Q: The target is a DUF3244 domain-containing protein from Alistipes sp., with this sequence: MKKLFLFIVVLFLGNAYAQNGQVMHEIVMKHGLNPSFTRPIKPRSVKPVEAYINYDFEEIEVNFNDDLEKVVVVIQDQTGQEVCSYCCDTNSEPVVSLPLPISEGAYTLRVMGETYEGEGVFDL

The starting design is a 63-residue minibinder: SVVVLERVEVGDHVLTLYRFPDGDRIYFLVYLLNRRTGRELHASYDDERAARRVYFRQLERIQ

The predicted pose of the binder on its target:
């Protein structure tokens, strides 16, 4: 039956899309890069900023769990050169996406605002 | 000199692909601006093909 054949083909294509194994990779953000940081803050169970590499969309997804007001999200290469930046208001845009760098190498994701400064490293 | 390779406006968004010199090198910049909010995205590449791929992905997102 032609309908059964088409259904099997669609299932096969769906399985091929799932073969990649890993869709997301967490970029661990470290809080407290502010030079005036002088007092440890109590540990929290939820980080203000969580970031992930989405390999399927070739993007870095940045989730803001707190209202950090205006921030600049920056990707720096190993030489410290900015290869991508996005300025936004986390109040109205709690999830943002940046295009993933193309070249292999080590990178730093930085989030900088008046109330938060943090960074995380990742490799491509 | 700076050259505009691609440019499109979709609603409040202005998306531009630039080719510009930087000393002895040529870089490609994908620039996305939301005129209403002032939000902007900058992404730089040393390869035109990579920059065009990102440009067209950003175009898909704003349509």
């Amino acid at each position: 039956m032609k309908k059964l054949f088409l259904f099997i083909v669609v299932l096969f294509l769906g399985n091929a899309y799932a073969q990649n194994g890993q869709v997301m990779h967490e970029i661990v953000m470290k809080h407290g890069l502010n030079p005036s940081f002088t007092r440890p803050i109590k540990p929290r169970s939820v980080k203000p900023v969580e970031a992930y590499i989405n390999y399927d969309f070739e993007e870095i997804e940045v989730n803001f769990n707190d209202d950090l007001e205006k921030v600049v999200v920056v990707i720096q290469d190993q030489t410290g050169q900015e290869v991508c930046s996005y300025c936004c208001d986390t109040n109205s845009e709690p999830v943002v996406s940046l295009p993933l760098p193309i070249s292999e190498g080590a990178y730093t994701l930085r989030v900088m605002g008046e109330t938060y400064e943090g960074e995380g490293v990742f490799d491509l | 000199s700076v050259v505009v390779l691609e440019r499109v406006e979709v609603g409040d968004h202005v998306l531009t692909l630039y080719r510009f010199p930087d000393g002895d090198r040529i870089y490609f910049l994908v620039y996305l601006l939301n005129r209403r909010t002032g939000r902007e995205l900058h992404a730089s590449y040393d390869d035109e093909r990579a920059a065009r791929r990102v440009y067209f992905r950003q175009l898909e997102r704003i349509q």

How does it sit on the target?

A: All structures and outcomes here are predicted rather than measured, so real binding may differ. The binder's fourth strand pairs with a target strand, through backbone hydrogen bonds from E40, H42 and S44 to target C87, S85 and V83. Binder L41, A43, Y45, A50 and V54 cover a largely nonpolar patch formed by target C84, Y86, P99 and I102. Binder R39 forms a salt bridge with target E93, while R53, R57 and R61 on the binder's helix meet target E58 and E59.

Q: What does R53D do in the binder's helix?

A: It is predicted to be deleterious. R53 forms a salt bridge with target E58, and with aspartate there the binder cannot be placed reliably. Setting one negative charge near another is a likely cause.

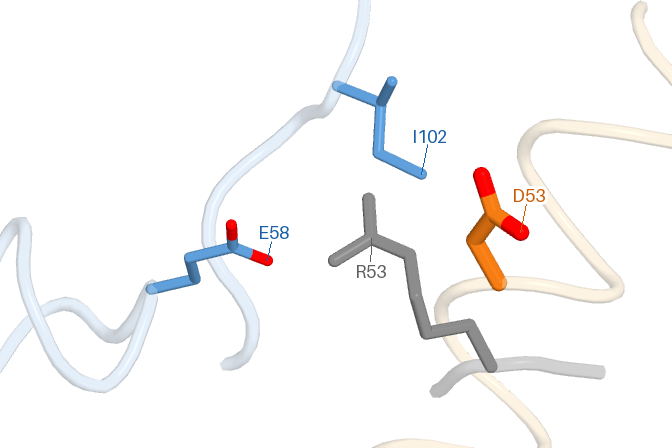
R53D beside target E58 and I102, with the old side chain gray, the new one orange and target residues blue. Only one of the repeated predictions is pictured each time, with dashes for its possible hydrogen bonds; a bond that most other predictions lack is treated as absent in the text.

Q: And Y27R, on the third strand?

A: That change is predicted to be neutral, so it is not kept. Y27 has no consistent contact with the target, and the arginine only grazes target Q81, apparently too lightly to matter.

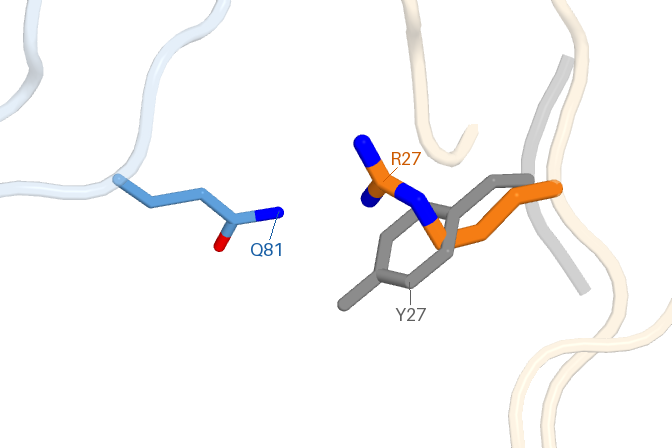
Y27R shown with target Q81.

Q: How does A43L, on the fourth strand, fare?

A: It comes out behind in the prediction. A43 rests against target C84, and the leucine variant has no dependable placement. There may be little room for a larger side chain where the paired strands meet.

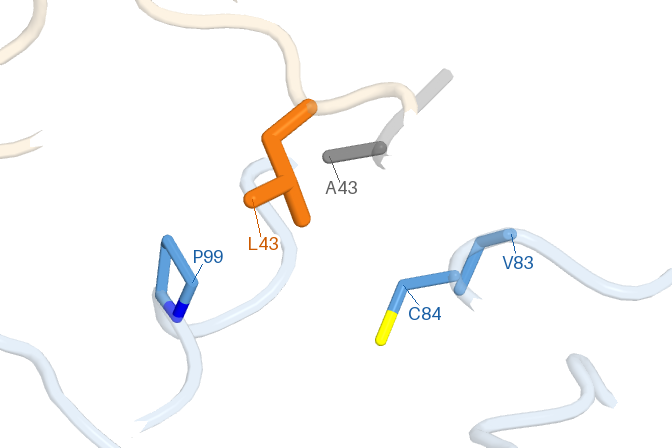
A43L with target V83, C84 and P99.

Q: What about R39K on the same strand?

A: This variant also falls behind. R39 hydrogen-bonds to target S92 and lies against E93, forming a salt bridge with it. Lysine keeps the charge, yet the modelled complex becomes uncertain, which suggests that positive charge alone does not satisfy this site.

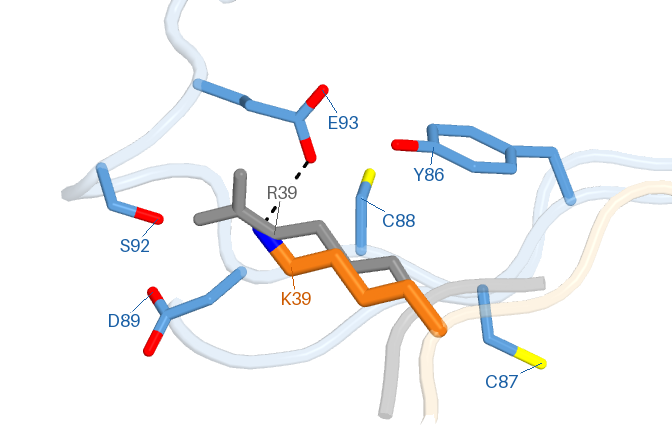
R39K among target Y86, C88, S92 and E93.

Q: Suppose A43I and S44Y are made together?

A: The pair is predicted to be deleterious. Beforehand, A43 touches target C84 and the S44 backbone bonds to target V83; afterwards, no clear arrangement emerges. Crowding at position 43 would fit the leucine result, but the tyrosine's share cannot be separated.

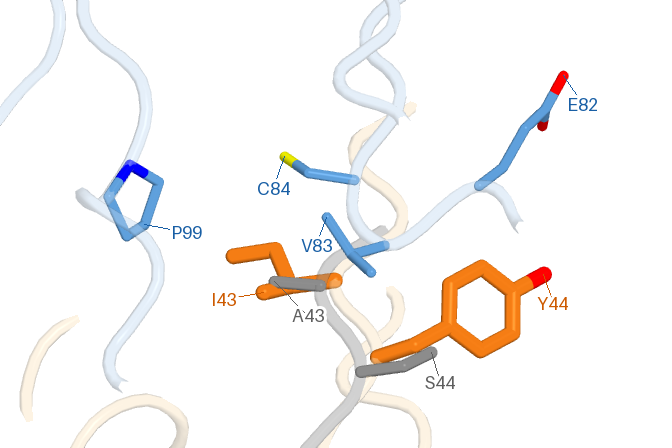
A43I and S44Y with target E82, V83, C84 and P99.

Q: What happens with V54A in the helix?

A: It comes out behind the starting design. V54 sits against target P99, and with alanine the binder's position is in doubt. Removing two methyl groups probably leaves the proline ring less well covered.

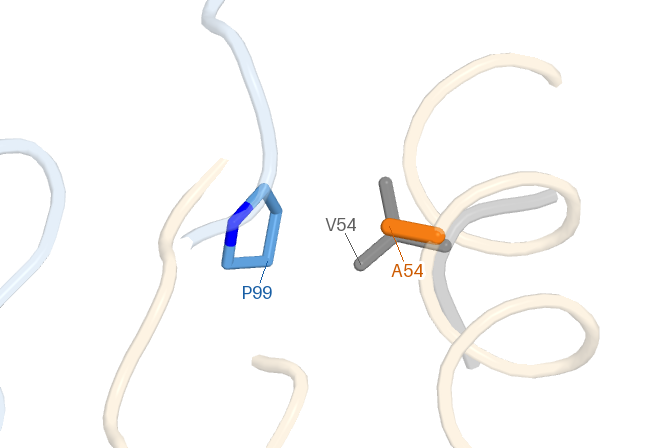
V54A beside target P99.

Q: And A43S combined with R61G?

A: Together they are predicted to be deleterious. A43 contacts target C84 and R61 pairs with target E59, whereas the variant yields no trustworthy complex. Serine adds polarity at a nonpolar contact, and glycine removes a charge and may loosen the helix. Either could be responsible.

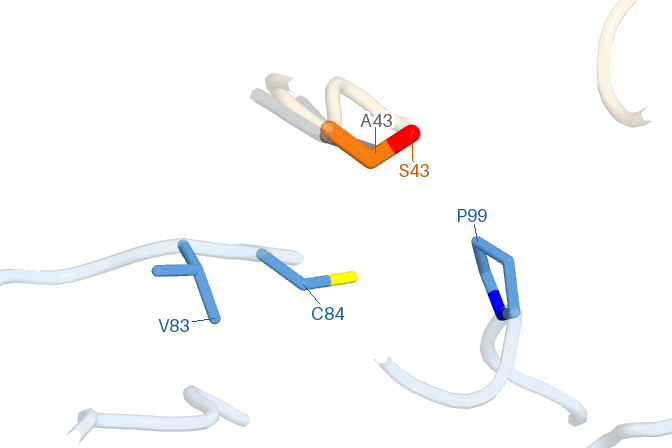
A43S with target V83, C84 and P99.

Q: How about L41Q with R57H?

A: That variant comes out behind, so the starting design remains the best design so far. L41 nestles against target Y86 and P99, while R57 hydrogen-bonds to the backbone of target F57 and forms a salt bridge with E58. The new contacts cannot be read with confidence. A polar glutamine in the nonpolar patch, histidine's shorter reach, or both may explain the loss.

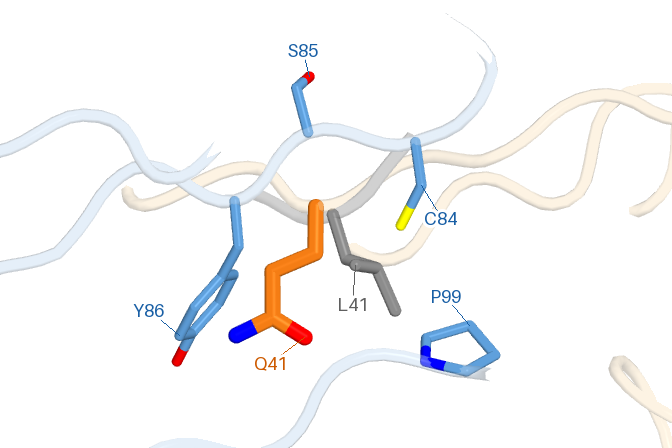
L41Q laid onto the earlier design's pose, with target C84, S85, Y86 and P99.

Q: What does R61K do in the helix?

A: It is predicted to be beneficial, and this variant becomes the best design so far. Lysine makes the same salt bridge with target E59 that arginine does. A positive side chain suits that acidic partner, but the contacts do not explain why lysine is preferred.

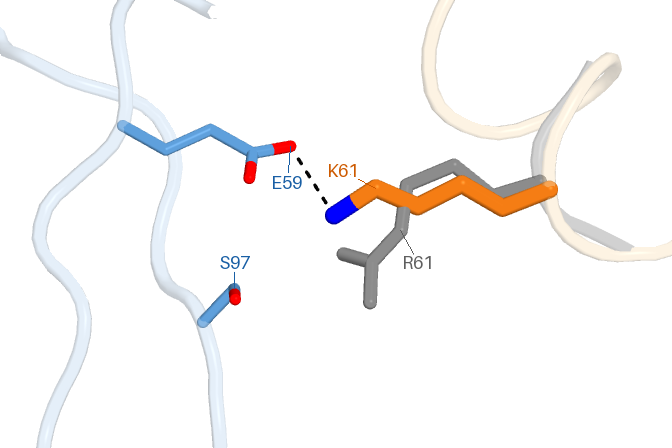
R61K with target E59 and S97.

Q: With K61 carried forward, what about R39A?

A: It comes out far ahead in the prediction and is kept. In the preceding design, R39 lies against target Y86 and E93, with a hydrogen bond to S92 and a salt bridge to E93. Alanine gives up the polar contacts and settles against target Y86 and C88. Elsewhere, binder A43 loses its contact with target C84. Since lysine fares poorly at position 39, a plausible reading is that a small nonpolar group fits this spot better than a long, flexible, charged one.

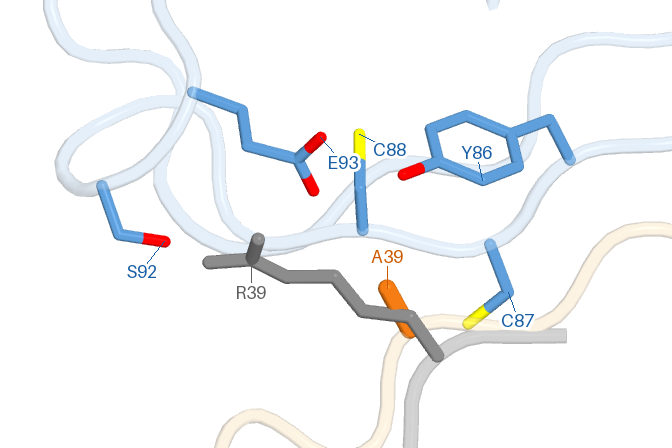
R39A among target Y86, C88, S92 and E93.

Q: On that design, how does L41V fare?

A: It is predicted to be strongly deleterious. L41 spans target Y86 and P99, and with valine the binder finds no convincing position. Valine is still nonpolar, but it is shorter and branches closer to the backbone, so it may fail to fill the same space.

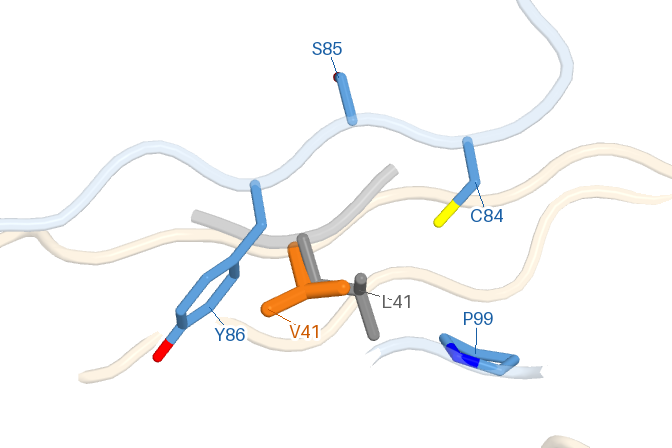
L41V with target C84, S85, Y86 and P99.

Q: And R53N, back in the helix?

A: The prediction is neutral, and R53 stays. The salt bridge with target E58 disappears, and asparagine makes no lasting contact in its place. That bridge therefore seems dispensable in this design. The aspartate result may reflect repulsion more than a lost bridge, although it comes from a different background.

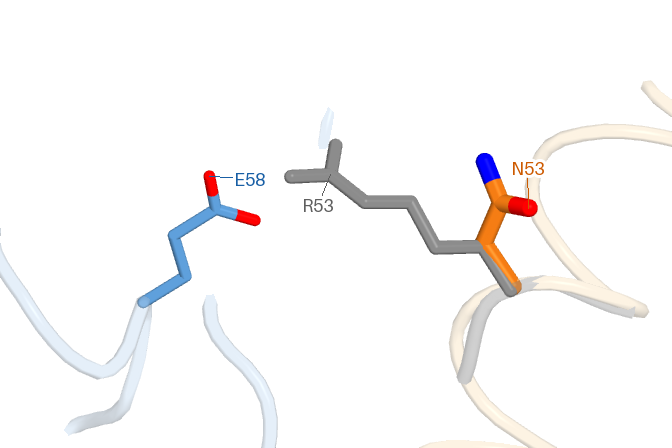
R53N beside target E58.

Q: What about E40F and S44I together on the fourth strand?

A: They come out behind the best design so far. Both positions keep their backbone hydrogen bonds, to target C87 and V83 respectively, and the phenylalanine adds packing against C87. These contacts do not account for the decline, and neither change can be singled out.

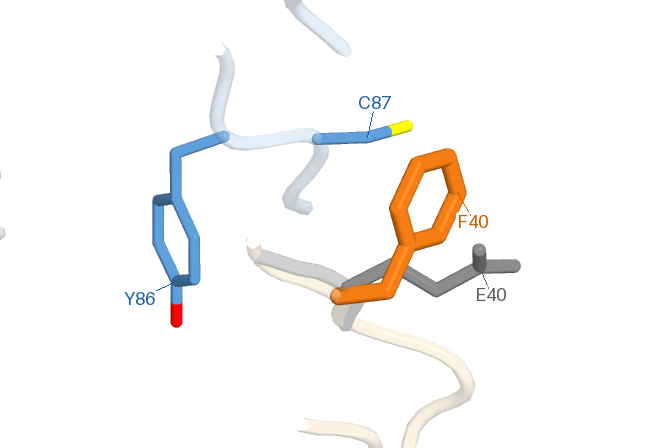
E40F with target Y86 and C87.

Q: What does E40T do alone?

A: It comes out level and is not carried forward. Threonine keeps the hydrogen bond that glutamate makes with target C87. That bond runs between backbones, which may be why the side chain can change without cost here.

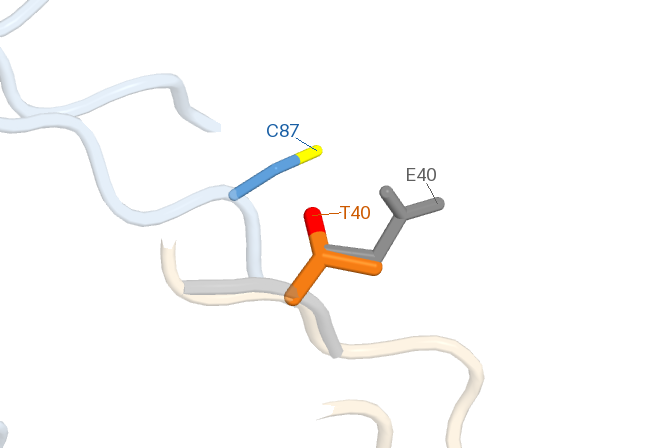
E40T beside target C87.

Q: How does L41I with K61H fare?

A: This variant falls far behind in the prediction. L41 contacts target Y86 and P99 and K61 pairs with target E59, but after the changes the binder's placement is unresolved. Isoleucine branches near the backbone as valine does, and histidine is shorter than lisine and mostly uncharged, so either change could contribute.

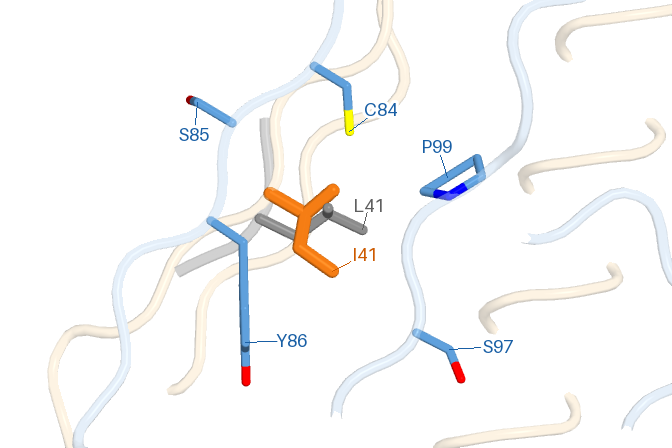
L41I with target C84, Y86, S97 and P99.

Q: And Y27R together with R53H?

A: The pair is predicted to be beneficial, and both changes are kept. R27 brushes target Q81, where tyrosine has no regular contact. H53 replaces the salt bridge to target E58 with a hydrogen bond, and binder A43 regains its contact with target C84. Y27R alone is neutral in the starting design, which hints at a role for histidine, but no variant isolates R53H, so the gain belongs to the pair.

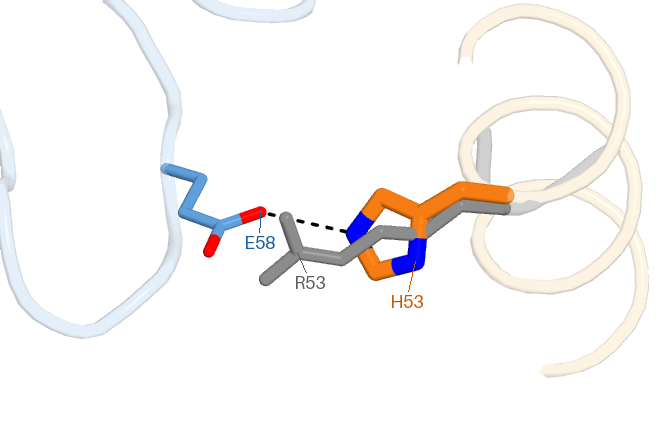
R53H beside target E58.

Q: Which design is best overall?

A: The one carrying Y27R, R39A, R53H and R61K, which comes out far ahead of the start and has a confidently predicted interface. Its sequence is: SVVVLERVEVGDHVLTLYRFPDGDRIRFLVYLLNRRTGAELHASYDDERAARHVYFRQLEKIQ

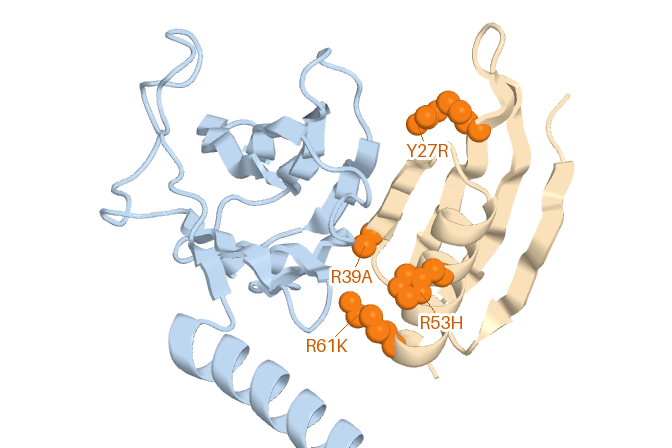
The final complex, with the target pale blue, the binder pale orange and side chains that differ from the start as orange spheres.

Q: What does this target want from a binder?

A: The predictions favor a binder strand whose backbone at positions 40, 42 and 44 pairs with target C87, S85 and V83, supported by closely fitted nonpolar side chains. That means alanine at 39 against target Y86 and C88, leucine at 41 against Y86 and P99, alanine at 43 against C84, and valine at helix position 54 against P99. Binder Y45 and A50 cover target I102, though no variant probes them.

Along the helix, the predictions favor polar or positive partners for the target's acidic strand: lysine at 61 for target E59 and, in the best design, histidine at 53 for E58, with binder R57 bonding to the backbone of target F57. They argue against a negative charge at 53, a long charged side chain at 39, extra bulk at 43, a smaller residue at 54, and replacing the leucine at 41, even with a close nonpolar relative.